User: The target is a SUKH-3 domain-containing protein from Acinetobacter: MQESNFDLNANIGEYLINCGWYTGRKIDSEHIIEAWKADKYKIFNSAIVFVQSFNGLNIAHEAYRGKEKDFSYFNCIKATEGIDPAWIFEEYSLKAGSDLLPIGLGYSEHLTYFIDLSFKFYGGYDDYFCKIGDSVNSFFNNIFYEKNFIKL

The starting minibinder, 79 residues long, is: MSEEEKKLEETKKIAREMAHDLFRAKQVFNKQMRKYGDEAKEIGALSDEEVDEIVNMALEGMKEFTDKVKAKLLGILAL

This is the structural model for those sequences.
């Protein structure tokens, strides 16, 4: 039985494939799980599934404003190194209404990406916190095309 | 675009990068101070209260410093 990991629209899947992703991509996540545990995060399956598929990819897209290029870098280790877990526990998780795990960096590494227990995606930078997607498909659609980031 | 408008936009770009680096520096600093606090508590030569006093002083100092700089940077970005 071949699984569709994320029920992606054809244009999103093609975009990701052009960036080095492929269906069934599954990388070793043990070092990521260890980093999350060291920071005392609660670990959940959606995050493991996501990082196993996407960690290591540096995905080019248009900047939030204008036509300049920017990147979403799904380096979970770098994301965890750049943020205080207490900031997440005390600020962002309250706004999301859920536990969160850092999974990457976007927009010249200004925005930290997060995932929750239910494959919902968020972005945070200082006092700014937003919902980016309610699924893997909508998350990437908003990064690549729609940019419907909802401030929380 | 006038030369004055170009200079202001370049300055705002620098201010954004400073604000970004300031936020990241605060995050890394706070995380490291908490880690050292945990290690000191594990050693046990000081009470948990004595360790927390030092760590909280560091966190409060970093917050005060970064808030002041951020306010100036936000003022520039509003020009």
């Amino acid at each position: 039985m071949q699984e569709s990991n994320f029920d992606l629209n054809a244009n999103i899947g093609e975009y990701l494939i052009n960036c080095g992703w492929y269906t069934g991509r599954k990388i070793d996540s043990e070092h990521i799980i260890e980093a999350w545990k060291a920071d005392k995060y609660k670990i959940f399956n959606s995050a493991i599934v996501f990082v196993q598929s996407f960690n290591g990819l540096n995905i080019a897209h248009e900047a939030y404003r204008g036509k300049e290029k920017d990147f979403s870098y799904f380096n979970c280790i770098k994301a965890t190194e750049g943020i205080d877990p207490a900031w997440i526990f005390e600020e962002y998780s309250l706004k999301a209404g859920s536990d969160l795990l850092p999974i990457g960096l976007g927009y010249s590494e200004h925005l930290t990406y997060f995932i929750d227990l239910s494959f919902k995606f968020y972005g945070g930078y200082d006092d700014y916190f937003c919902k980016i997607g309610d699924s893997v498909n909508s998350f990437f659609n908003n990064i690549f095309y729609e940019k419907n980031f909802i401030k929380l | 675009m006038s030369e004055e408008e170009k200079k202001l936009e370049e300055t705002k770009k620098i201010a954004r990068e400073m604000a970004h680096d300031l936020f990241r520096a605060k995050q890394v600093f706070n995380k490291q101070m908490r880690k050292y606090g945990d290690e000191a508590k594990e050693i046990g030569a000081l009470s948990d209260e004595e360790v927390d006093e030092i760590v909280n002083m560091a966190l409060e100092g970093m917050k005060e410093f970064t808030d002041k700089v951020k306010a100036k940077l936000l003022g520039i970005l509003a020009l």

Where do they meet?

Reply: The binder's first helix lies across a target surface that combines nonpolar and aromatic side chains (Ile83, Trp87, Tyr125), accessible backbone (Gly82, Glu109) and acids (Asp39, Asp84). Its second helix reaches the target's Asp126 and Asp127. All structures and outcomes here are computed predictions, judged at the interface rather than measured.

User: What does Glu17Lys + Arg24Met do to the binder?

Reply: It is predicted to be very harmful. In the first helix, Arg24 hydrogen-bonds to the target's Thr112 and the backbone of Gly82, Glu109 and His110, whereas methionine only rests against Gly82. Lys17 also gives up glutamate's hydrogen bond to target His110. Either loss could be responsible.

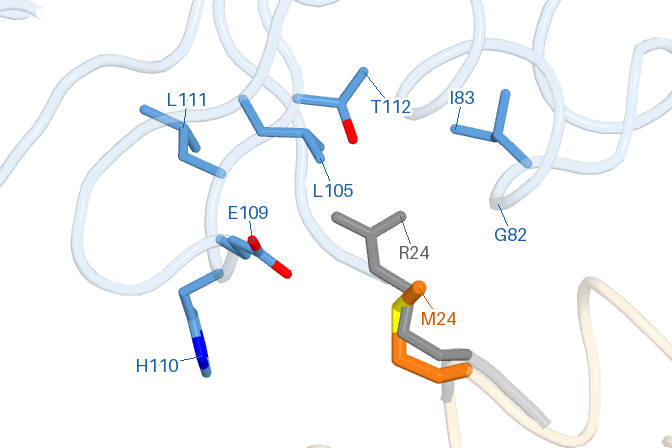
Arg24Met near target Gly82, Glu109 and Thr112, with the old side chain gray, the new one orange and target residues blue. Each close-up shows one of several predicted models, with close polar atoms joined by dashes; the text counts only contacts that most of the models share.

User: And His20Tyr + Lys70Tyr?

Reply: This design underperforms the start in silico. Tyr20 lies against target His110 and Tyr125 but lacks the hydrogen bonds that His20 makes. On the second helix, Tyr70 loses lysine's salt bridges to target Asp126 and Asp127, and binder Phe23 also parts from target Trp87.

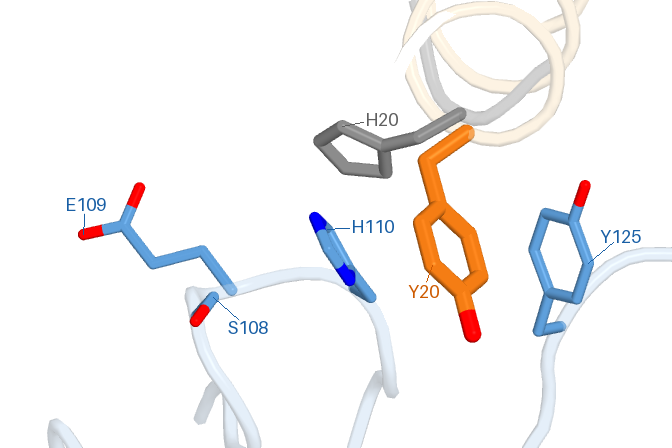
His20Tyr beside target Glu109, His110 and Tyr125.

User: What about Lys70Tyr alone?

Reply: The modelled interaction gets much weaker. Both salt bridges disappear, as does binder Phe23's contact with target Trp87. A neutral ring seems a poor partner for two neighboring acids. Since the previous design suffers less, Tyr20 may offset some of the damage.

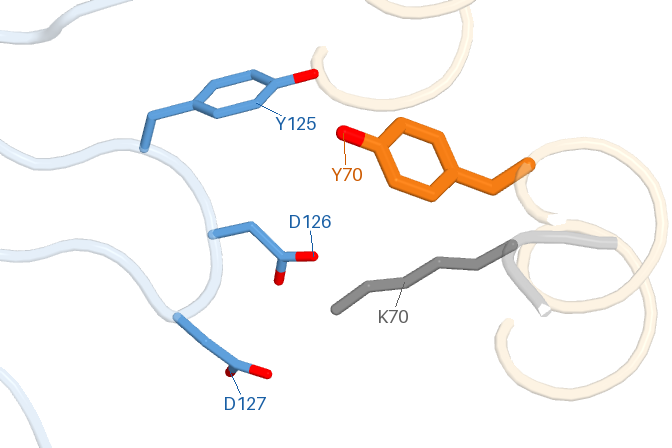
Lys70Tyr with target Tyr125, Asp126 and Asp127.

User: How does Lys70His fare?

Reply: It is expected to hurt. Histidine only grazes target Asp126 and forms neither salt bridge. Shorter than lysine and mostly uncharged at neutral pH, it probably lacks both the reach and the charge for this spot.

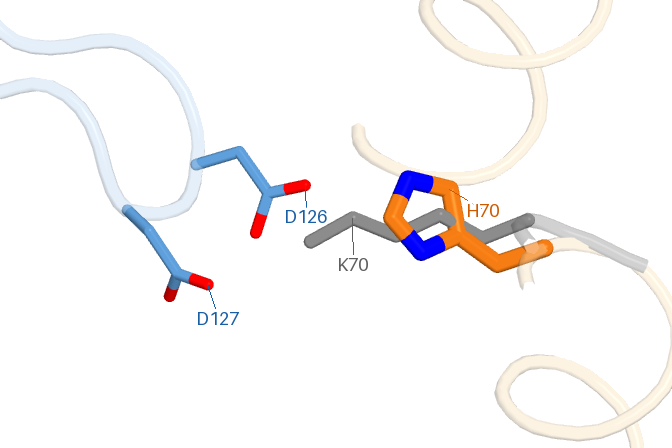
Lys70His with target Asp126 and Asp127.

User: What happens with Gln27Tyr + Arg34Tyr?

Reply: The pair underperforms badly in silico. In the starting first helix, Gln27 sits against target Ile83 and Trp87 and hydrogen-bonds to the Asp84 backbone, while Arg34 pairs with that aspartate's charge. The variant cannot be placed reliably on the target, so what the tyrosines touch is unknown.

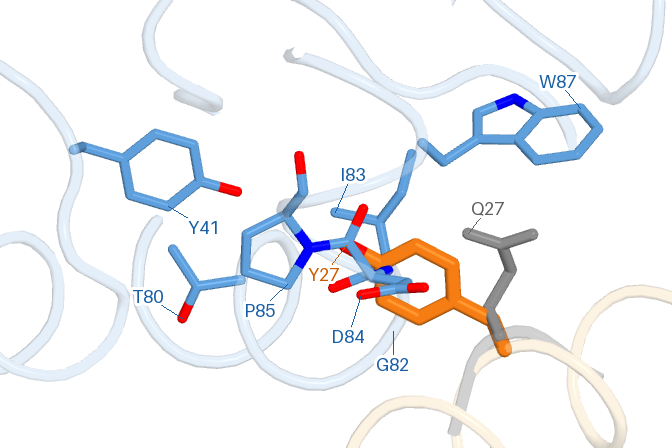
Gln27Tyr, laid onto the earlier design's pose, near target Ile83, Asp84 and Trp87.

User: And Glu17Gly + Val28Ala?

Reply: Together they are predicted to be harmful. Gly17 loses the hydrogen bond to target His110, and Ala28 loses valine's faint contact with target Glu81 and Gly82. A new salt bridge from binder Lys35 to target Asp39 apparently cannot compensate. Glycine may also loosen the helix.

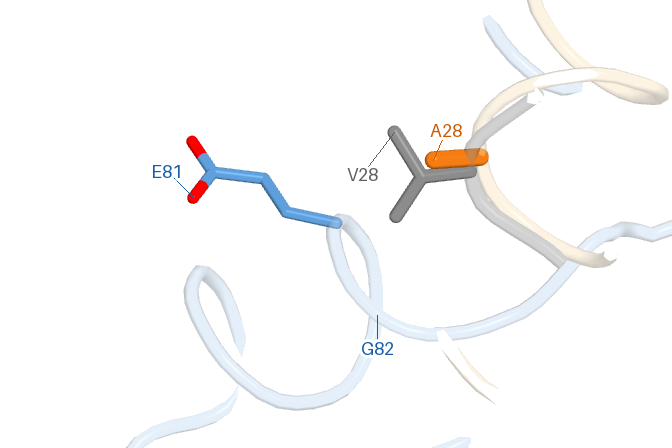
Val28Ala beside target Glu81 and Gly82.

User: What does Lys31Tyr do?

Reply: It outperforms the start in silico and becomes the best design so far. This first-helix lysine forms a salt bridge with target Asp39 and a hydrogen bond to the Thr80 backbone. Tyrosine instead hydrogen-bonds to Asp39 and lies against Asp39, Thr80 and Glu81, plausibly adding close packing while keeping a polar link.

Nearby, binder Lys35 pairs with target Asp39, binder Asn30 hydrogen-bonds to target Asp84, and binder Val28 meets target Gly82. These gains seem to outweigh losing the binder's Asp38 salt bridge to target Lys40 and its Arg34 contact with target Ala86.

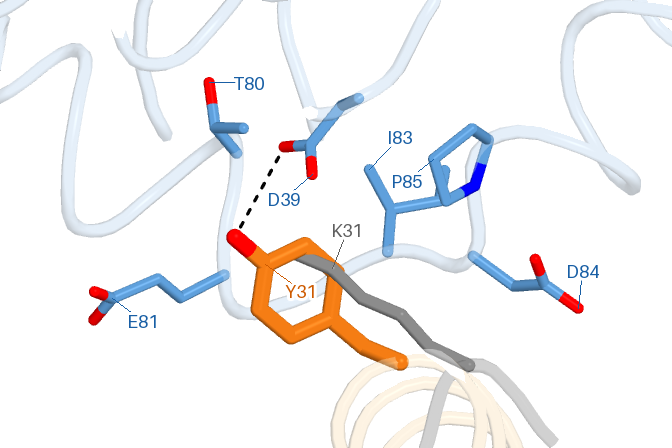
Lys31Tyr among target Asp39, Thr80 and Glu81.

User: With Tyr31 in place, what about His20Phe + Lys26Arg?

Reply: The modelled interaction gets stronger, and both mutations are carried forward. Phe20 rests against target His110 without histidine's contacts to Tyr125. Arg26, also in the first helix, settles against target Trp87, which lysine only brushes, and binder Lys70 adds packing with target Asp126. Arginine's flat, charged end suits aromatic rings, but neither mutation can be credited alone.

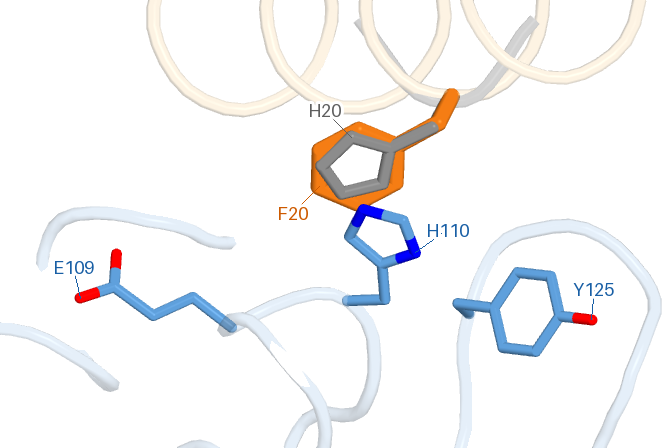
His20Phe near target Glu109, His110 and Tyr125.

User: What is the effect of Arg34Met?

Reply: It is expected to hurt severely compared with the best design so far. The salt bridge to target Asp84 vanishes, methionine finds no lasting partner, and the binder shifts position. That suggests the charge pair helps hold the helix in place.

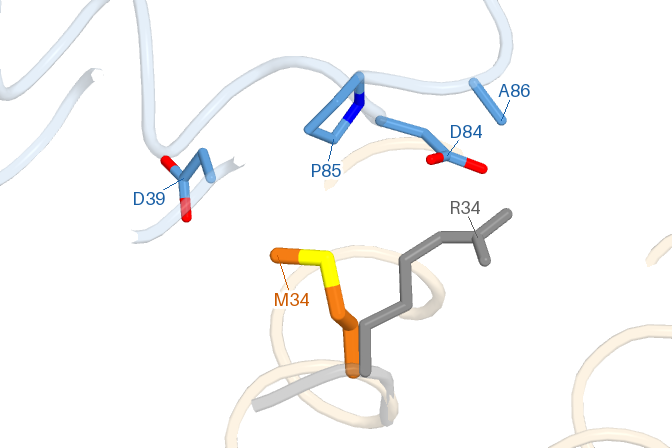
Arg34Met with target Asp84, Pro85 and Ala86.

User: And Phe23Trp + Val28Arg?

Reply: This pair is predicted to be helpful and joins the best design so far. In the first helix, Trp23 keeps phenylalanine's contacts with target Trp87, Tyr125 and Asp126 and also reaches Ile83. Arg28 lies against target Gly82, which valine only skims here, while binder Lys70 loses its extra packing with target Asp126. The larger ring may fill the nonpolar patch better, though arginine could contribute too.

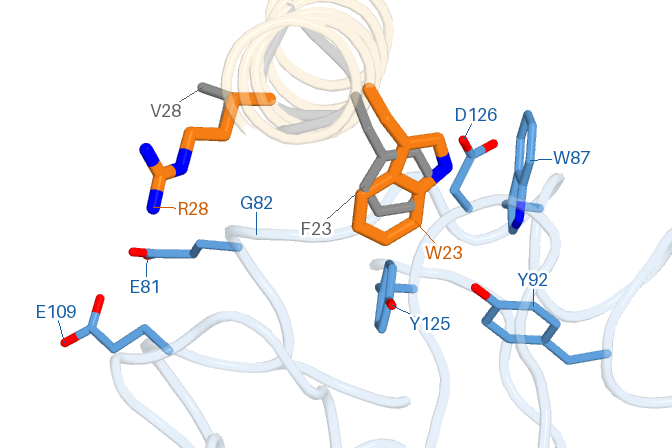
Phe23Trp + Val28Arg with target Gly82, Trp87, Tyr125 and Asp126.

User: How about Arg24Pro + Arg34Gly?

Reply: In silico, it underperforms by a wide margin. It removes the side chains that bond to the target's Thr112, nearby backbone and Asp84, and no trustworthy bound arrangement emerges. Proline and glycine both tend to destabilize helices, so the binder's shape may suffer as well.

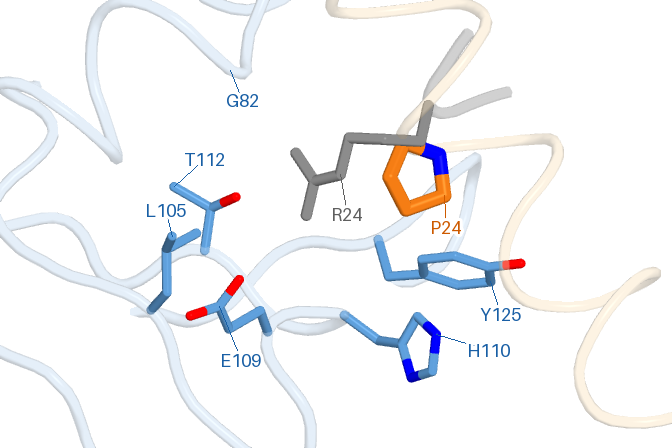
Arg24Pro near target Gly82, Glu109 and Thr112.

User: What if Trp23Phe + Tyr31Lys restores two starting residues?

Reply: The modelled interaction gets far weaker. Phe23 no longer reaches target Ile83. Lys31 regains its salt bridge to target Asp39 but lacks tyrosine's packing there and at Thr80 and Glu81, and binder Asn30 loses its hydrogen bond to target Asp84. This fits a preference for broad rings at these positions, without separating their effects.

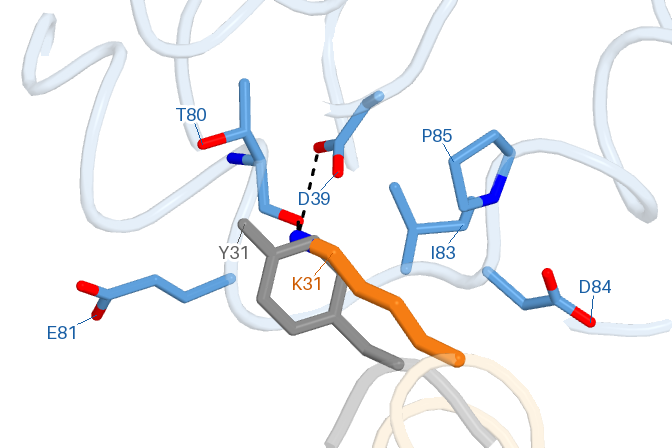
Tyr31Lys among target Asp39, Thr80, Asp84 and Pro85.

User: And Tyr31Lys + Val51Ile?

Reply: That combination is expected to hurt. Lys31 again trades the ring's packing for a salt bridge to target Asp39, and binder Lys35 loses its own bridge to that acid. Position 51, in the second helix, has no stable target contact before or after, so losing tyrosine is the likelier cause. The milder drop than in the previous design hints that keeping Trp23 matters.

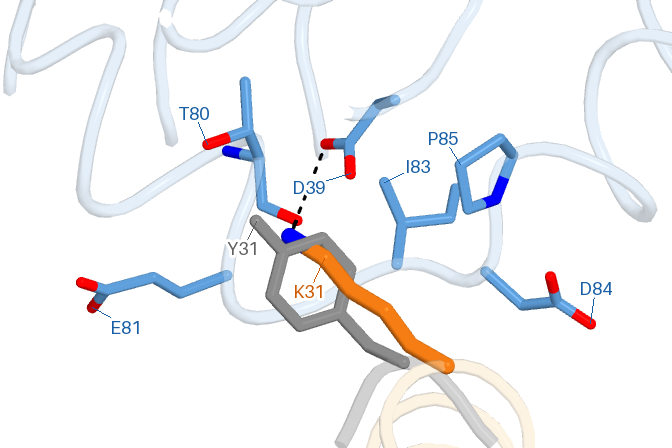
Tyr31Lys beside target Asp39, Thr80 and Pro85.

User: What comes of Phe20Met + Arg24Leu?

Reply: It underperforms the best design so far in silico. Met20 preserves the contacts Phe20 now makes with target His110 and Tyr125. Leu24 merely brushes target Glu109 and His110, and its side chain cannot donate hydrogen bonds, making the missing arginine the more plausible explanation.

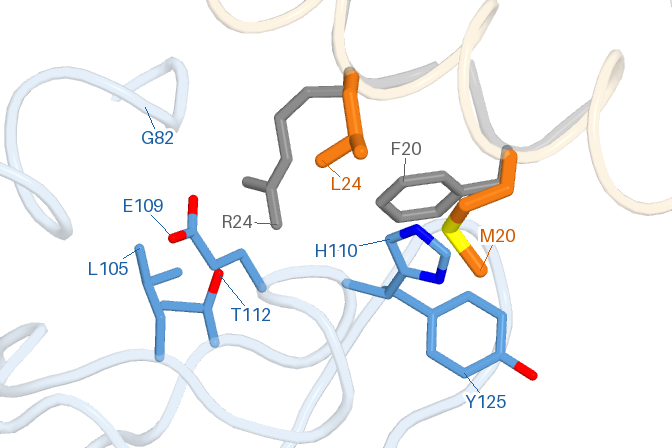
Phe20Met + Arg24Leu with target Glu109, His110, Thr112 and Tyr125.

User: How does Trp23Tyr + Arg24Asn compare?

Reply: It is predicted to be harmful. Tyr23 loses contact with target Ile83, and Asn24 has no consistent partner, although binder Arg26 gains packing against target Trp87. Asparagine can donate hydrogen bonds but is probably too short to reach the groups arginine uses.

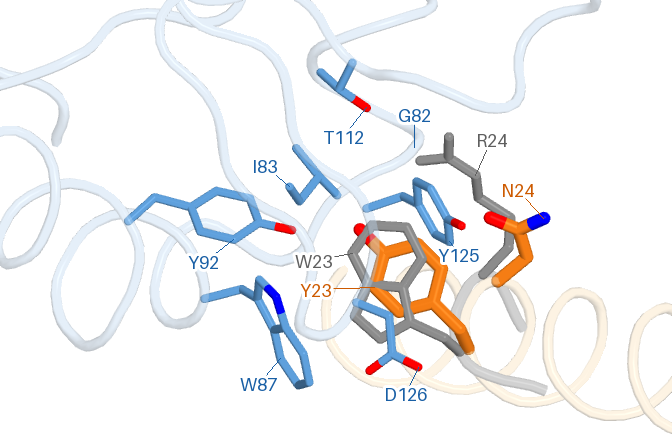
Trp23Tyr + Arg24Asn near target Gly82, Ile83, Trp87 and Thr112.

User: And Arg24Asn + Arg28Glu?

Reply: These are expected to hurt greatly. They remove both binder arginines that contact target Gly82, and the variant's placement is too uncertain to assign new contacts. Besides the loss of Arg24's hydrogen bonds, repulsion between the new glutamate and this acidic surface is a possible reason.

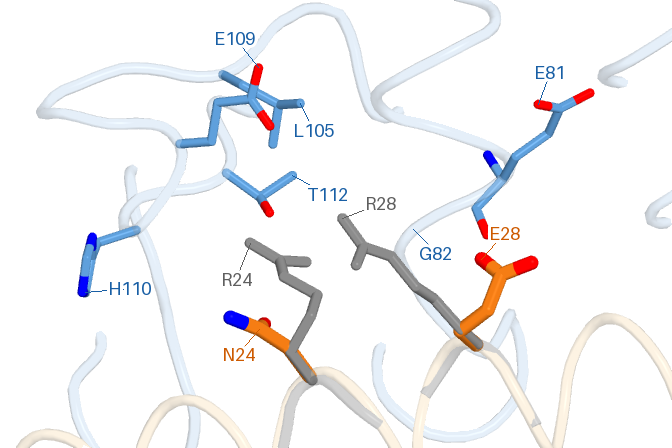
Arg24Asn + Arg28Glu, laid onto the earlier design's pose, near target Glu81, Gly82 and Glu109.

User: What about Trp23Tyr + Asn30His?

Reply: Here the modelled interaction gets much weaker. His30 keeps asparagine's hydrogen bond and packing with target Asp84. Tyr23 again misses target Ile83, and binder Arg24 loses its bond to the target's Gly82 backbone. These modest changes do not fully explain so large a drop.

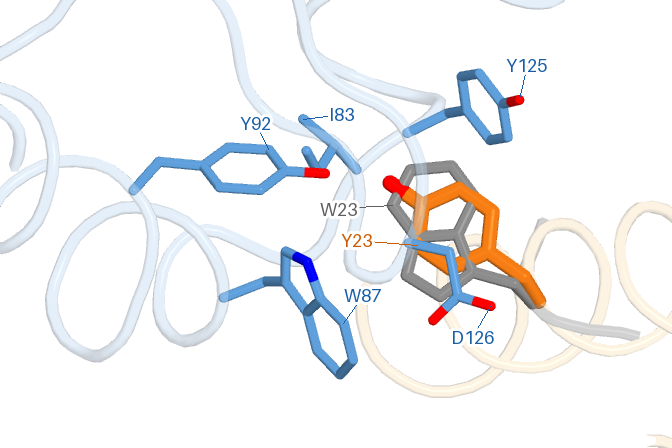
Trp23Tyr among target Ile83, Trp87, Tyr125 and Asp126.

User: What does Phe20Thr + Tyr31Arg do?

Reply: The design underperforms in silico. Thr20 keeps the packing with target His110 and Tyr125 and adds a hydrogen bond to His110. The binder's Ala19 backbone also bonds to target Tyr125, and its Arg26 meets target Trp87. Arg31 forms a salt bridge with target Asp39 but loses tyrosine's packing on Asp39 and Thr80. The extra polar links apparently do not make up for removing the two rings.

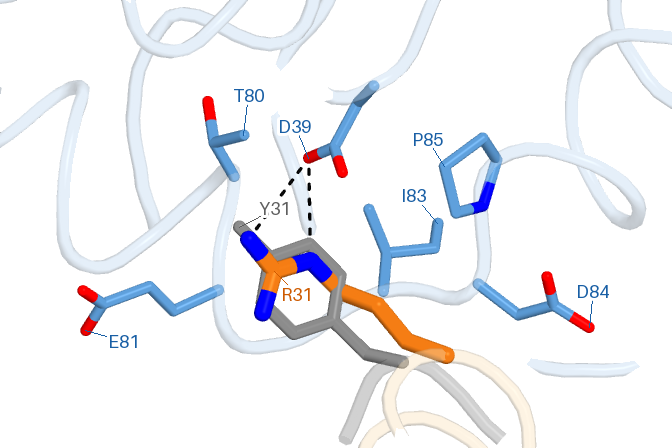
Tyr31Arg with target Asp39, Thr80, Glu81 and Pro85.

User: Which design is best overall?

Reply: The one carrying His20Phe + Phe23Trp + Lys26Arg + Val28Arg + Lys31Tyr. It far outperforms the start in silico, and its interface is predicted with confidence. Its sequence is: MSEEEKKLEETKKIAREMAFDLWRARQRFNYQMRKYGDEAKEIGALSDEEVDEIVNMALEGMKEFTDKVKAKLLGILAL

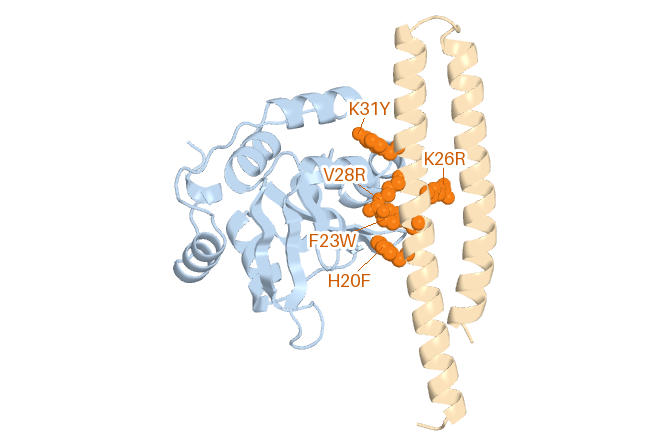
The whole final complex, with the target pale blue, the binder pale orange and side chains that differ from the start as orange spheres.

User: So what does this target want from a binder?

Reply: The predictions favor a helix that combines aromatic packing with long, positively charged side chains. The clearest cases, from single mutations, are binder Tyr31 against target Asp39, Thr80 and Glu81, binder Arg34 paired with target Asp84, and second-helix Lys70 paired with target Asp126 and Asp127.

Combined mutations support binder Arg24, for hydrogen bonds to the target's backbone and Thr112, and binder Trp23, for covering target Ile83, Trp87 and Tyr125. The binder's Phe20, Arg26 and Arg28 belong to favorable pairs, though their separate value is unresolved. Its polar Gln27 and Asn30 engage target Asp84, and its Lys35 pairs with target Asp39.

The predictions disfavor shorter or uncharged replacements at binder positions 24, 34 and 70, and probably a smaller ring at 23, an acid at 28, or glycine and proline within the contact helix. Positive charge is not preferred everywhere, however: at position 31, tyrosine does better than lysine even beside an aspartate.